# Fitting a helical minibinder to an archaeal MOSC domain

How can a pair of helices cover exposed hydrophobic side chains while also satisfying the polar groups around them? That was the problem posed by this site on an archaeal MOSC domain-containing protein, where strands and loops placed isoleucine and leucine beside amides and charges of both signs.

Target sequence: MMEHIVGVVEGIFSGPMEGLPAGFSLPKQSVNFAKLTKIGIPGDSNLYRFKKKKGDPDMAILLLTTAELDELNALGFSLQPGDLGENILLKDIDFNHLKPDMILNVGSEVILQVSRICEPCRTLSQLPAIGKKNIKELLRRSRGLRGWYARVLQEGNIETGVNVSLLEA

Starting minibinder, 68 residues: SAERRKIHSDIRYHLGLIRRHQRAIANTRADGDGKDNRKDIRALQKAIAKLQRQVKALRAEDRRVAAQ

A model of the two together, with the target as the first chain:
């Protein structure tokens, strides 16, 4: 049994991308650096915080793993990093490792706490590869694979390629 | 010995994480004392307690190896 699980920040996403139709929040913009605050990444959109722009601290950051993305694509979806609205795409940590309340030390500054699983949302129909035709199937197949929300316990800057360690045995 | 060097390295790693979480508590207190900040402090304190137990176990193991 591994004492510590160590992964890598494979991608960072916020936004939406420029040029999207009004009201669209997906896909998100890939960035190499981001500041994580207790209410999320500045400028990031998150439709899961429905009625307010203040943000829910428990939903500050959306995490996804490359394992979850690969599993969905093996089912025939053509999803790219950032398409599911994740802020941080993790490699070498998969969805079986994450549980509520676990602590992630991201790079040298940021501390996150896993809060709860993200439920699929109809905003995924905004993705060109999905649209209205495939949204029902994606919502059904992505339960448990849509990622995890996390709180930011310590703010800071992250960059693609930094290590992530899970605090737990 | 190589065994003791690994134990010492693991202790240093855990102590570093403890200090990092302690700094996070200090930063959170400096931001204020609201409900969300208290929740964050409790989470960090729980993590520190777990790390401290791990350091205690590592120090005990180091003593056992040193006595052999």
């Amino acid at each position: 049994m591994m004492e510590h699980i160590v992964g890598v920040v494979e991608g960072i996403f916020s936004g939406p991308m420029e040029g999207l139709p009004a009201g669209f929040s997906l896909p998100k913009q890939s960035v190499n650096f981001a500041k994580l605050t207790k209410i999320g990444i500045p400028g990031d959109s998150n439709l899961y915080r429905f009625k307010k722009k203040k943000g829910d601290p428990d939903m500050a950051i959306l995490l996804l793993t490359t394992a979850e993305l690969d599993e969905l694509n093996a089912l025939g979806f053509s999803l790219q990093p950032g398409d599911l609205g994740e802020n941080i795409l993790l490699k070498d940590i998969d969805f079986n490792h994450l549980k509520p309340d676990m602590i992630l030390n991201v790079g040298s500054e940021v501390i996150l706490q896993v809060s709860r699983i993200c439920e699929p949302c109809r905003t995924l129909s905004q993705l060109p590869a999905i649209g209205k035709k495939n949204i029902k199937e994606l919502l059904r197949r992505s339960r448990g694979l849509r990622g995890w929300y996390a709180r930011v316990l310590q703010e800071g800057n992250i960059e693609t390629g930094v290590n992530v360690s899970l605090l737990e045995a | 010995s190589a065994e003791r060097r690994k134990i010492h390295s693991d202790i240093r790693y855990h102590l570093g994480l403890i200090r990092r979480h302690q700094r996070a508590i200090a930063n959170t207190r400096a931001d204020g004392d609201g409900k969300d900040n208290r929740k964050d402090i409790r989470a960090l304190q729980k993590a520190i307690a777990k790390l401290q137990r791990q350091v205690k176990a590592l120090r005990a193991e180091d003593r056992r190896v040193a006595a052999q």

All structures and binding changes were predicted computationally, and none was confirmed by measurement. Each trial made one or more swaps in the best design so far, called the reference, and was compared with it.

## 1. D40W

D40W gave a far worse predicted binder. On binder helix 2, D40 had formed salt bridges with target K38 and R151 and rested against L153. With tryptophan, no reliable binding pose emerged, probably because a bulky, neutral ring could not replace a carboxylate between positive charges.

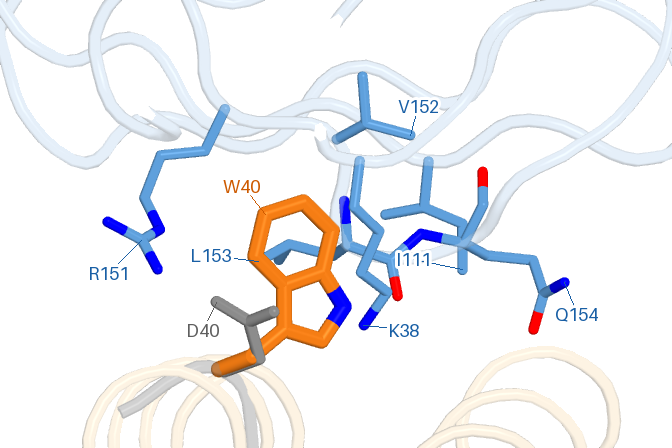
D40W laid onto the earlier pose near target K38, R151 and L153, with the old side chain gray, the new one orange and target residues blue. These views use one predicted model apiece and draw its polar contacts as dashes; only those that persist from model to model count as bonds in the text.

## 2. K50E and L51K

With K50E and L51K, the binder was predicted to bind far worse. On helix 2, K50 had grazed target E168, whereas E50 found no lasting partner. K51 still lay against target L167, but the binder shifted, separating its H14 from target H4 and its H21 from target I111. Charge beside a leucine may have been costly, though neither swap was tested alone.

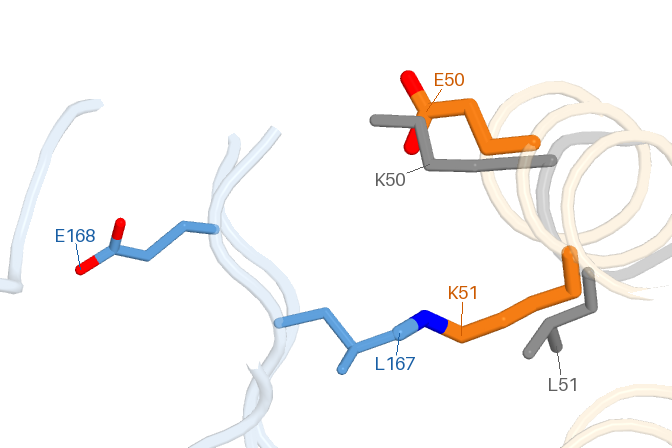
K50E and L51K near target L167 and E168.

## 3. L17E

The L17E variant's affinity was estimated to be far lower than the reference's. L17, on binder helix 1, had only brushed target N105, yet the variant could not be placed with confidence. So light a contact did not explain the loss.

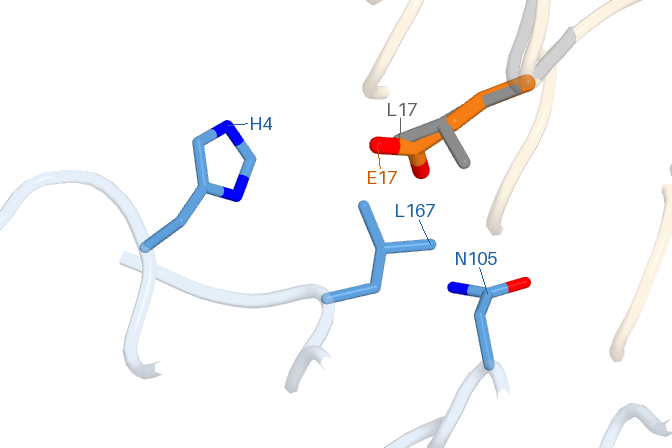
L17E laid onto the earlier pose near target H4, N105 and L167.

## 4. N27R

N27R produced a much poorer binder in the model. On helix 1, N27 had hydrogen-bonded to target Q154. Arginine left the pose uncertain, perhaps because a long, charged side chain could not reproduce that pairing of neutral amides.

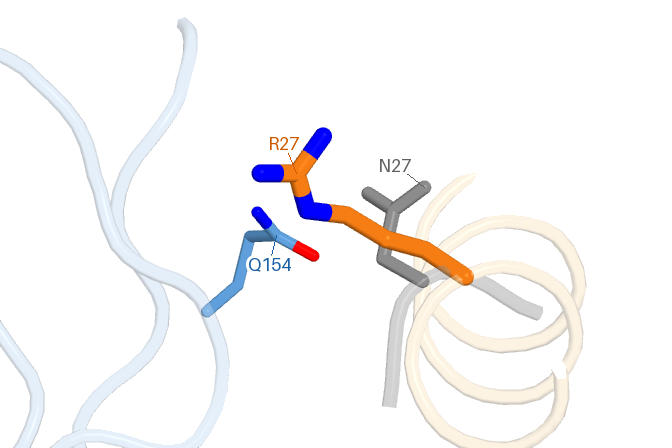
N27R beside target Q154.

## 5. A24I

Once A24I was made, the binder was expected to bind far worse. The methyl group of A24, on helix 1, had nestled against target Q154. No dependable pose was found with isoleucine, suggesting too little room for a branched side chain.

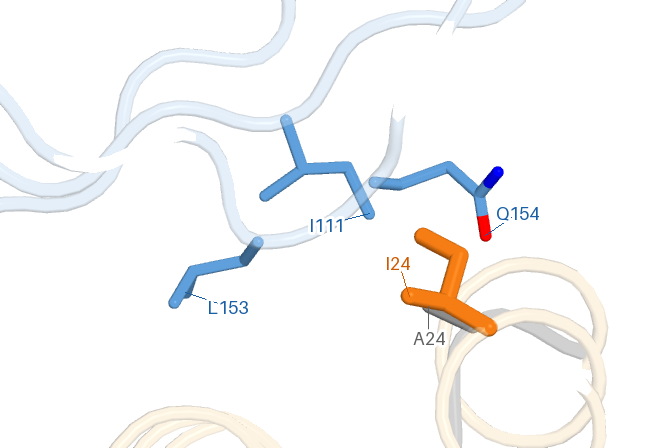
A24I laid onto the earlier pose near target I111, L153 and Q154.

## 6. L44M

The L44M variant's estimated affinity fell far below the reference's. L44, on binder helix 2, had packed against the target's strand residues I111 and L153. Methionine was also hydrophobic but yielded no convincing complex, so leucine's branched shape probably mattered.

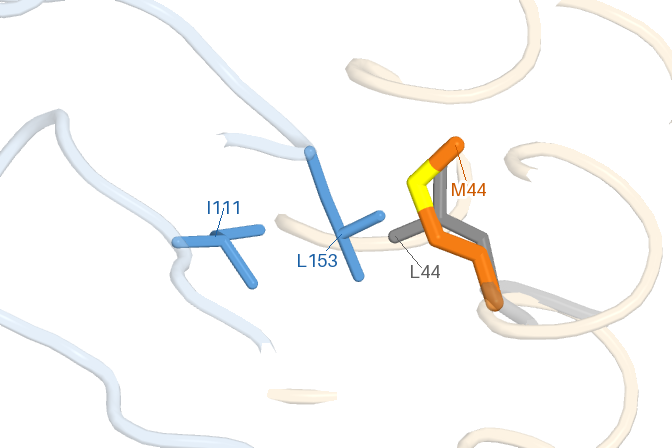
L44M beside target I111 and L153.

## 7. R20H and K39E

R20H with K39E gave a far worse predicted binder. From helix 1, R20 had lain against target N105 and S108 and hydrogen-bonded to the backbone of V106, G107 and V110. From helix 2, K39 had formed a salt bridge with target D58. The variant had no reliable pose. Histidine's shorter reach or glutamate's reversed charge could have been responsible.

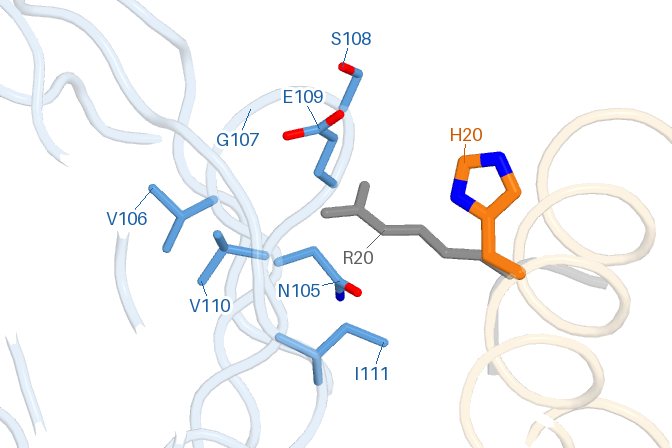
R20H laid onto the earlier pose near target N105 through I111.

## 8. N27D

With N27D, the binder was predicted to hold the target far more weakly. Aspartate preserved the size of the helix 1 asparagine that had bonded to target Q154, yet the pose became uncertain. Together with N27R, this suggested a need for a neutral hydrogen-bonding partner.

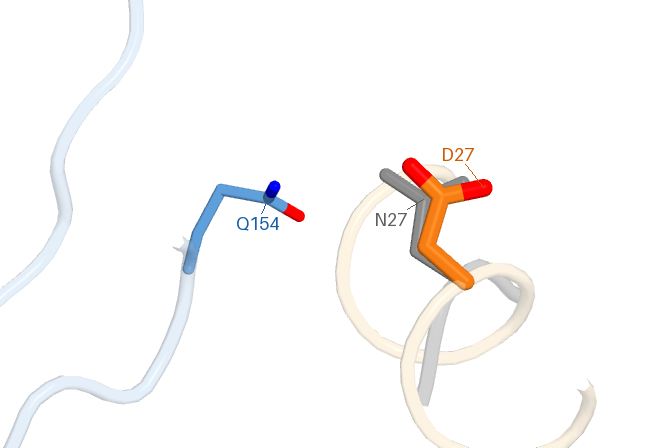
N27D laid onto the earlier pose beside target Q154.

## 9. H21E

The H21E variant's computed affinity was far lower than the reference's. The ring of H21, on binder helix 1, had leaned on target I111. Glutamate gave no trustworthy pose, plausibly because a carboxylate made a poor cover for that hydrophobic side chain.

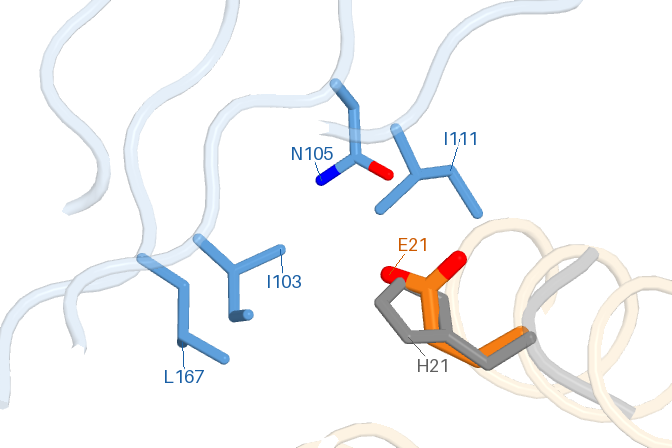
H21E near target I103, N105 and I111.

## 10. K39D

K39D made a much worse binder in the prediction. On helix 2, K39 had paired with target D58 while lying against the similarly charged R151. Aspartate might have suited R151, but no clear pose emerged, suggesting that complementing D58 mattered more.

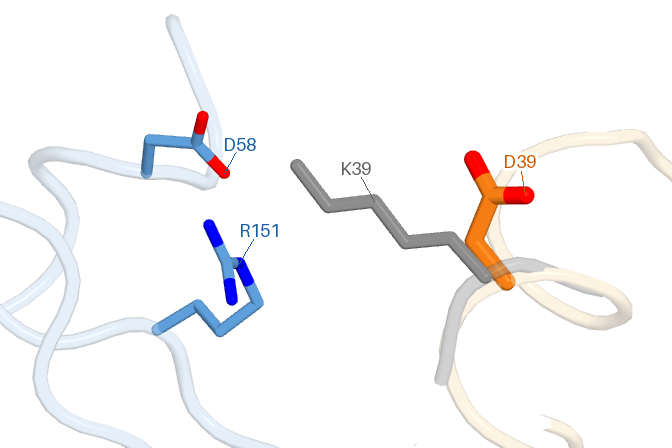
K39D near target D58 and R151.

## 11. H21S

After H21S, the binder was expected to bind far worse. Serine lost histidine's packing against target I111 and made no persistent contact. Binder R20 gained a hydrogen bond to the backbone of target S108, but binder D36 and A43 lost their contacts with target R151 and L153, respectively. As with H21E, removing the ring appeared costly.

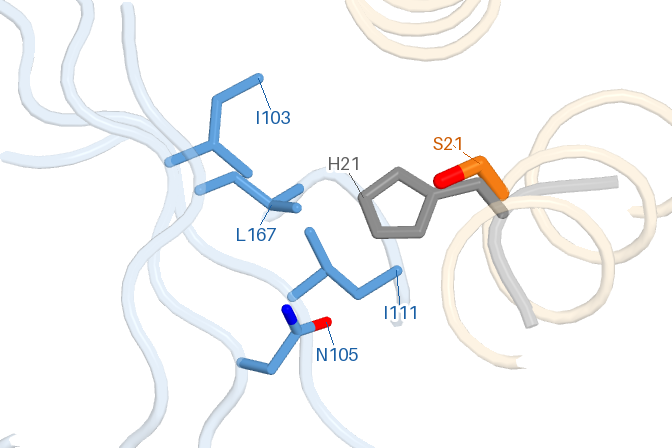
H21S near target I103, N105 and I111.

## 12. Y13F

The Y13F variant's affinity was estimated to be higher than the reference's. On binder helix 1, both the old and new rings packed against target H4, so the contacts did not explain the benefit of removing the hydroxyl. This variant replaced the starting design as the reference.

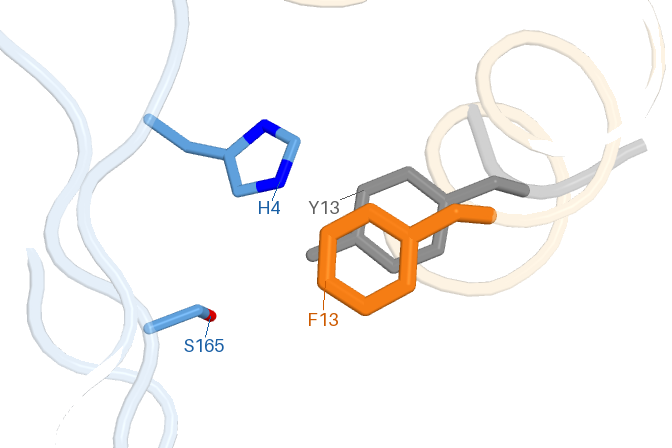
Y13F near target H4 and S165.

## 13. H14G and D36N

H14G with D36N gave a better predicted binder. On helix 1, H14 by then only skimmed target H4, and glycine made no lasting contact. On helix 2, D36's salt bridge with target R151 gave way to light contacts between N36 and target P57 and R151. Binder L58 also gained packing against target M2. Neither swap could be credited alone, and both were carried forward.

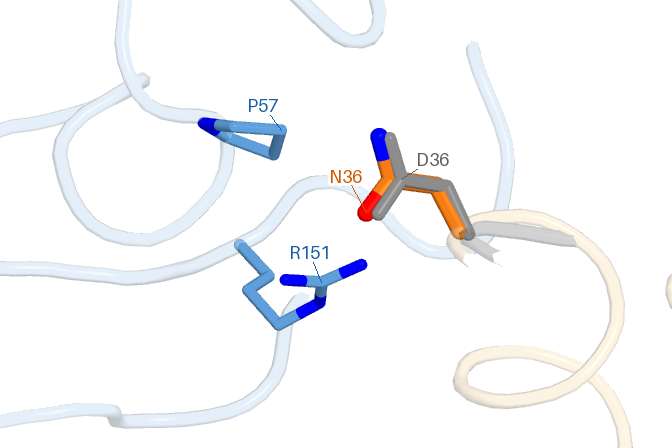
D36N near target P57 and R151.

## 14. L44S

With L44S, the binder was predicted to bind far worse. Serine on helix 2 lost leucine's contacts with target I111 and L153. The pose shifted, and binder L17, R20 and L58 lost their packing against target L167, N105 and M2, respectively. Alongside L44M, this suggested that a closely fitting leucine seated the binder.

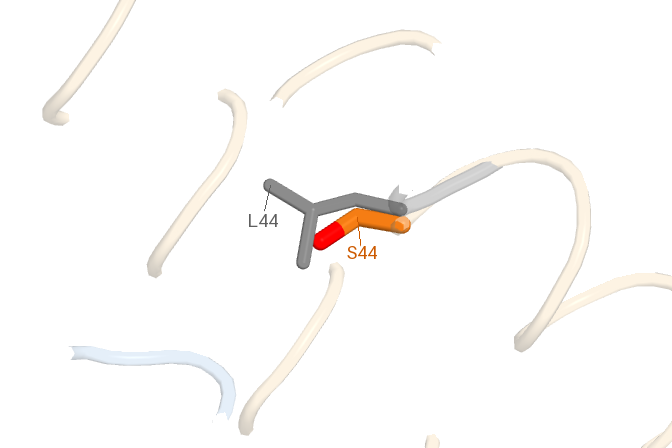
L44S, with the old binder laid onto the new pose and no target residue near enough to draw.

## 15. H21Y

The H21Y variant's estimated affinity exceeded the reference's. Tyrosine on helix 1 retained the contact with target I111 and added packing and a hydrogen bond with N105. Binder R20 and L51 gained contacts with target I111 and M2, respectively, while binder L17 left target N105 and binder K50 lost a hydrogen bond to the backbone of target A169.

A ring with a polar tip apparently served both I111 and N105, as glutamate and serine had not. The swap was kept.

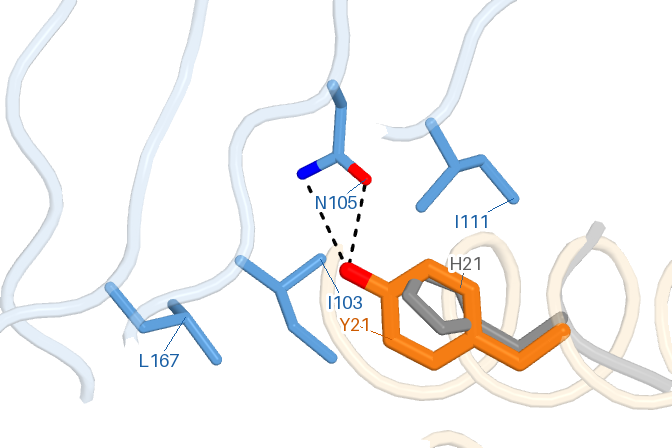
H21Y near target I103, N105 and I111.

## 16. R20S and Q54W

R20S with Q54W brought essentially no change in predicted binding. On helix 1, serine gave up arginine's hydrogen bonds to the backbone of target G107 and V110 and its packing against S108, and only grazed I111. On helix 2, tryptophan extended glutamine's contact with target M2 to include M1 and L167.

Target M2 lost binder D10, F13 and L51 but gained K50, while binder L17 and A57 reached target N105 and M1, respectively. New packing may have offset the losses. Neither swap was kept.

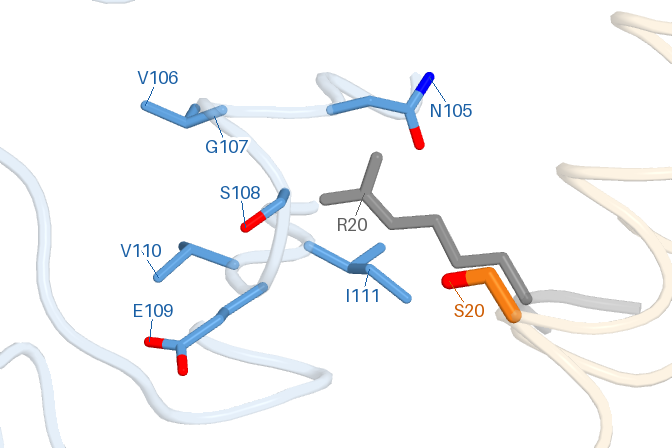
R20S near target G107, S108, V110 and I111.

## The resulting design

The best design came from trial 15. It carried Y13F, H14G, H21Y and D36N and was predicted to bind far better than the start.

Final sequence: SAERRKIHSDIRFGLGLIRRYQRAIANTRADGDGKNNRKDIRALQKAIAKLQRQVKALRAEDRRVAAQ

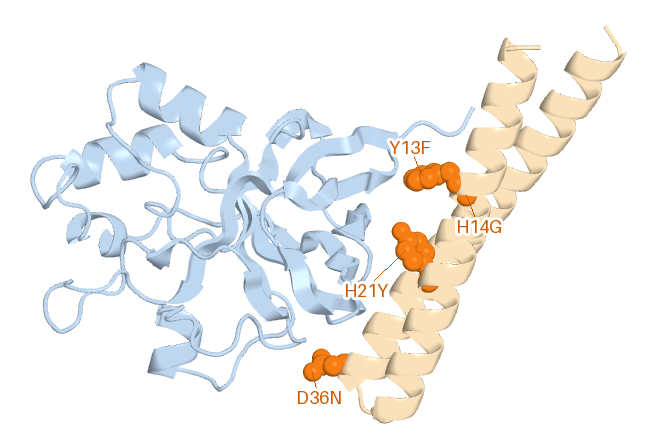
The final complex, with the target pale blue, the binder pale orange and side chains that differed from the start as orange spheres.

## What this target wanted

The predictions favored shaped hydrophobic contacts: leucine at binder position 44 against target I111 and L153, tyrosine at 21 against target I111 and N105, and phenylalanine at 13 against target M2 and H4. Binder L17 and L51 covered target L167.

Around this patch, they favored an acid at binder position 40 for target K38 and R151, lysine at 39 for target D58, and a small residue at 24 with a neutral amide at 27 for target Q154. Binder R20 bonded to the target backbone, although its loss was tolerated alongside Q54W. Binder G14 and N36 were supported only as a pair.

The predictions argued against adding bulk at binder position 24, replacing leucine at 44, removing the ring at 21, reversing the charge at 39 or trading the acid at 40 for a large ring. They also disfavored an acid at 17, either charge at 27 and, less certainly, lysine at 51.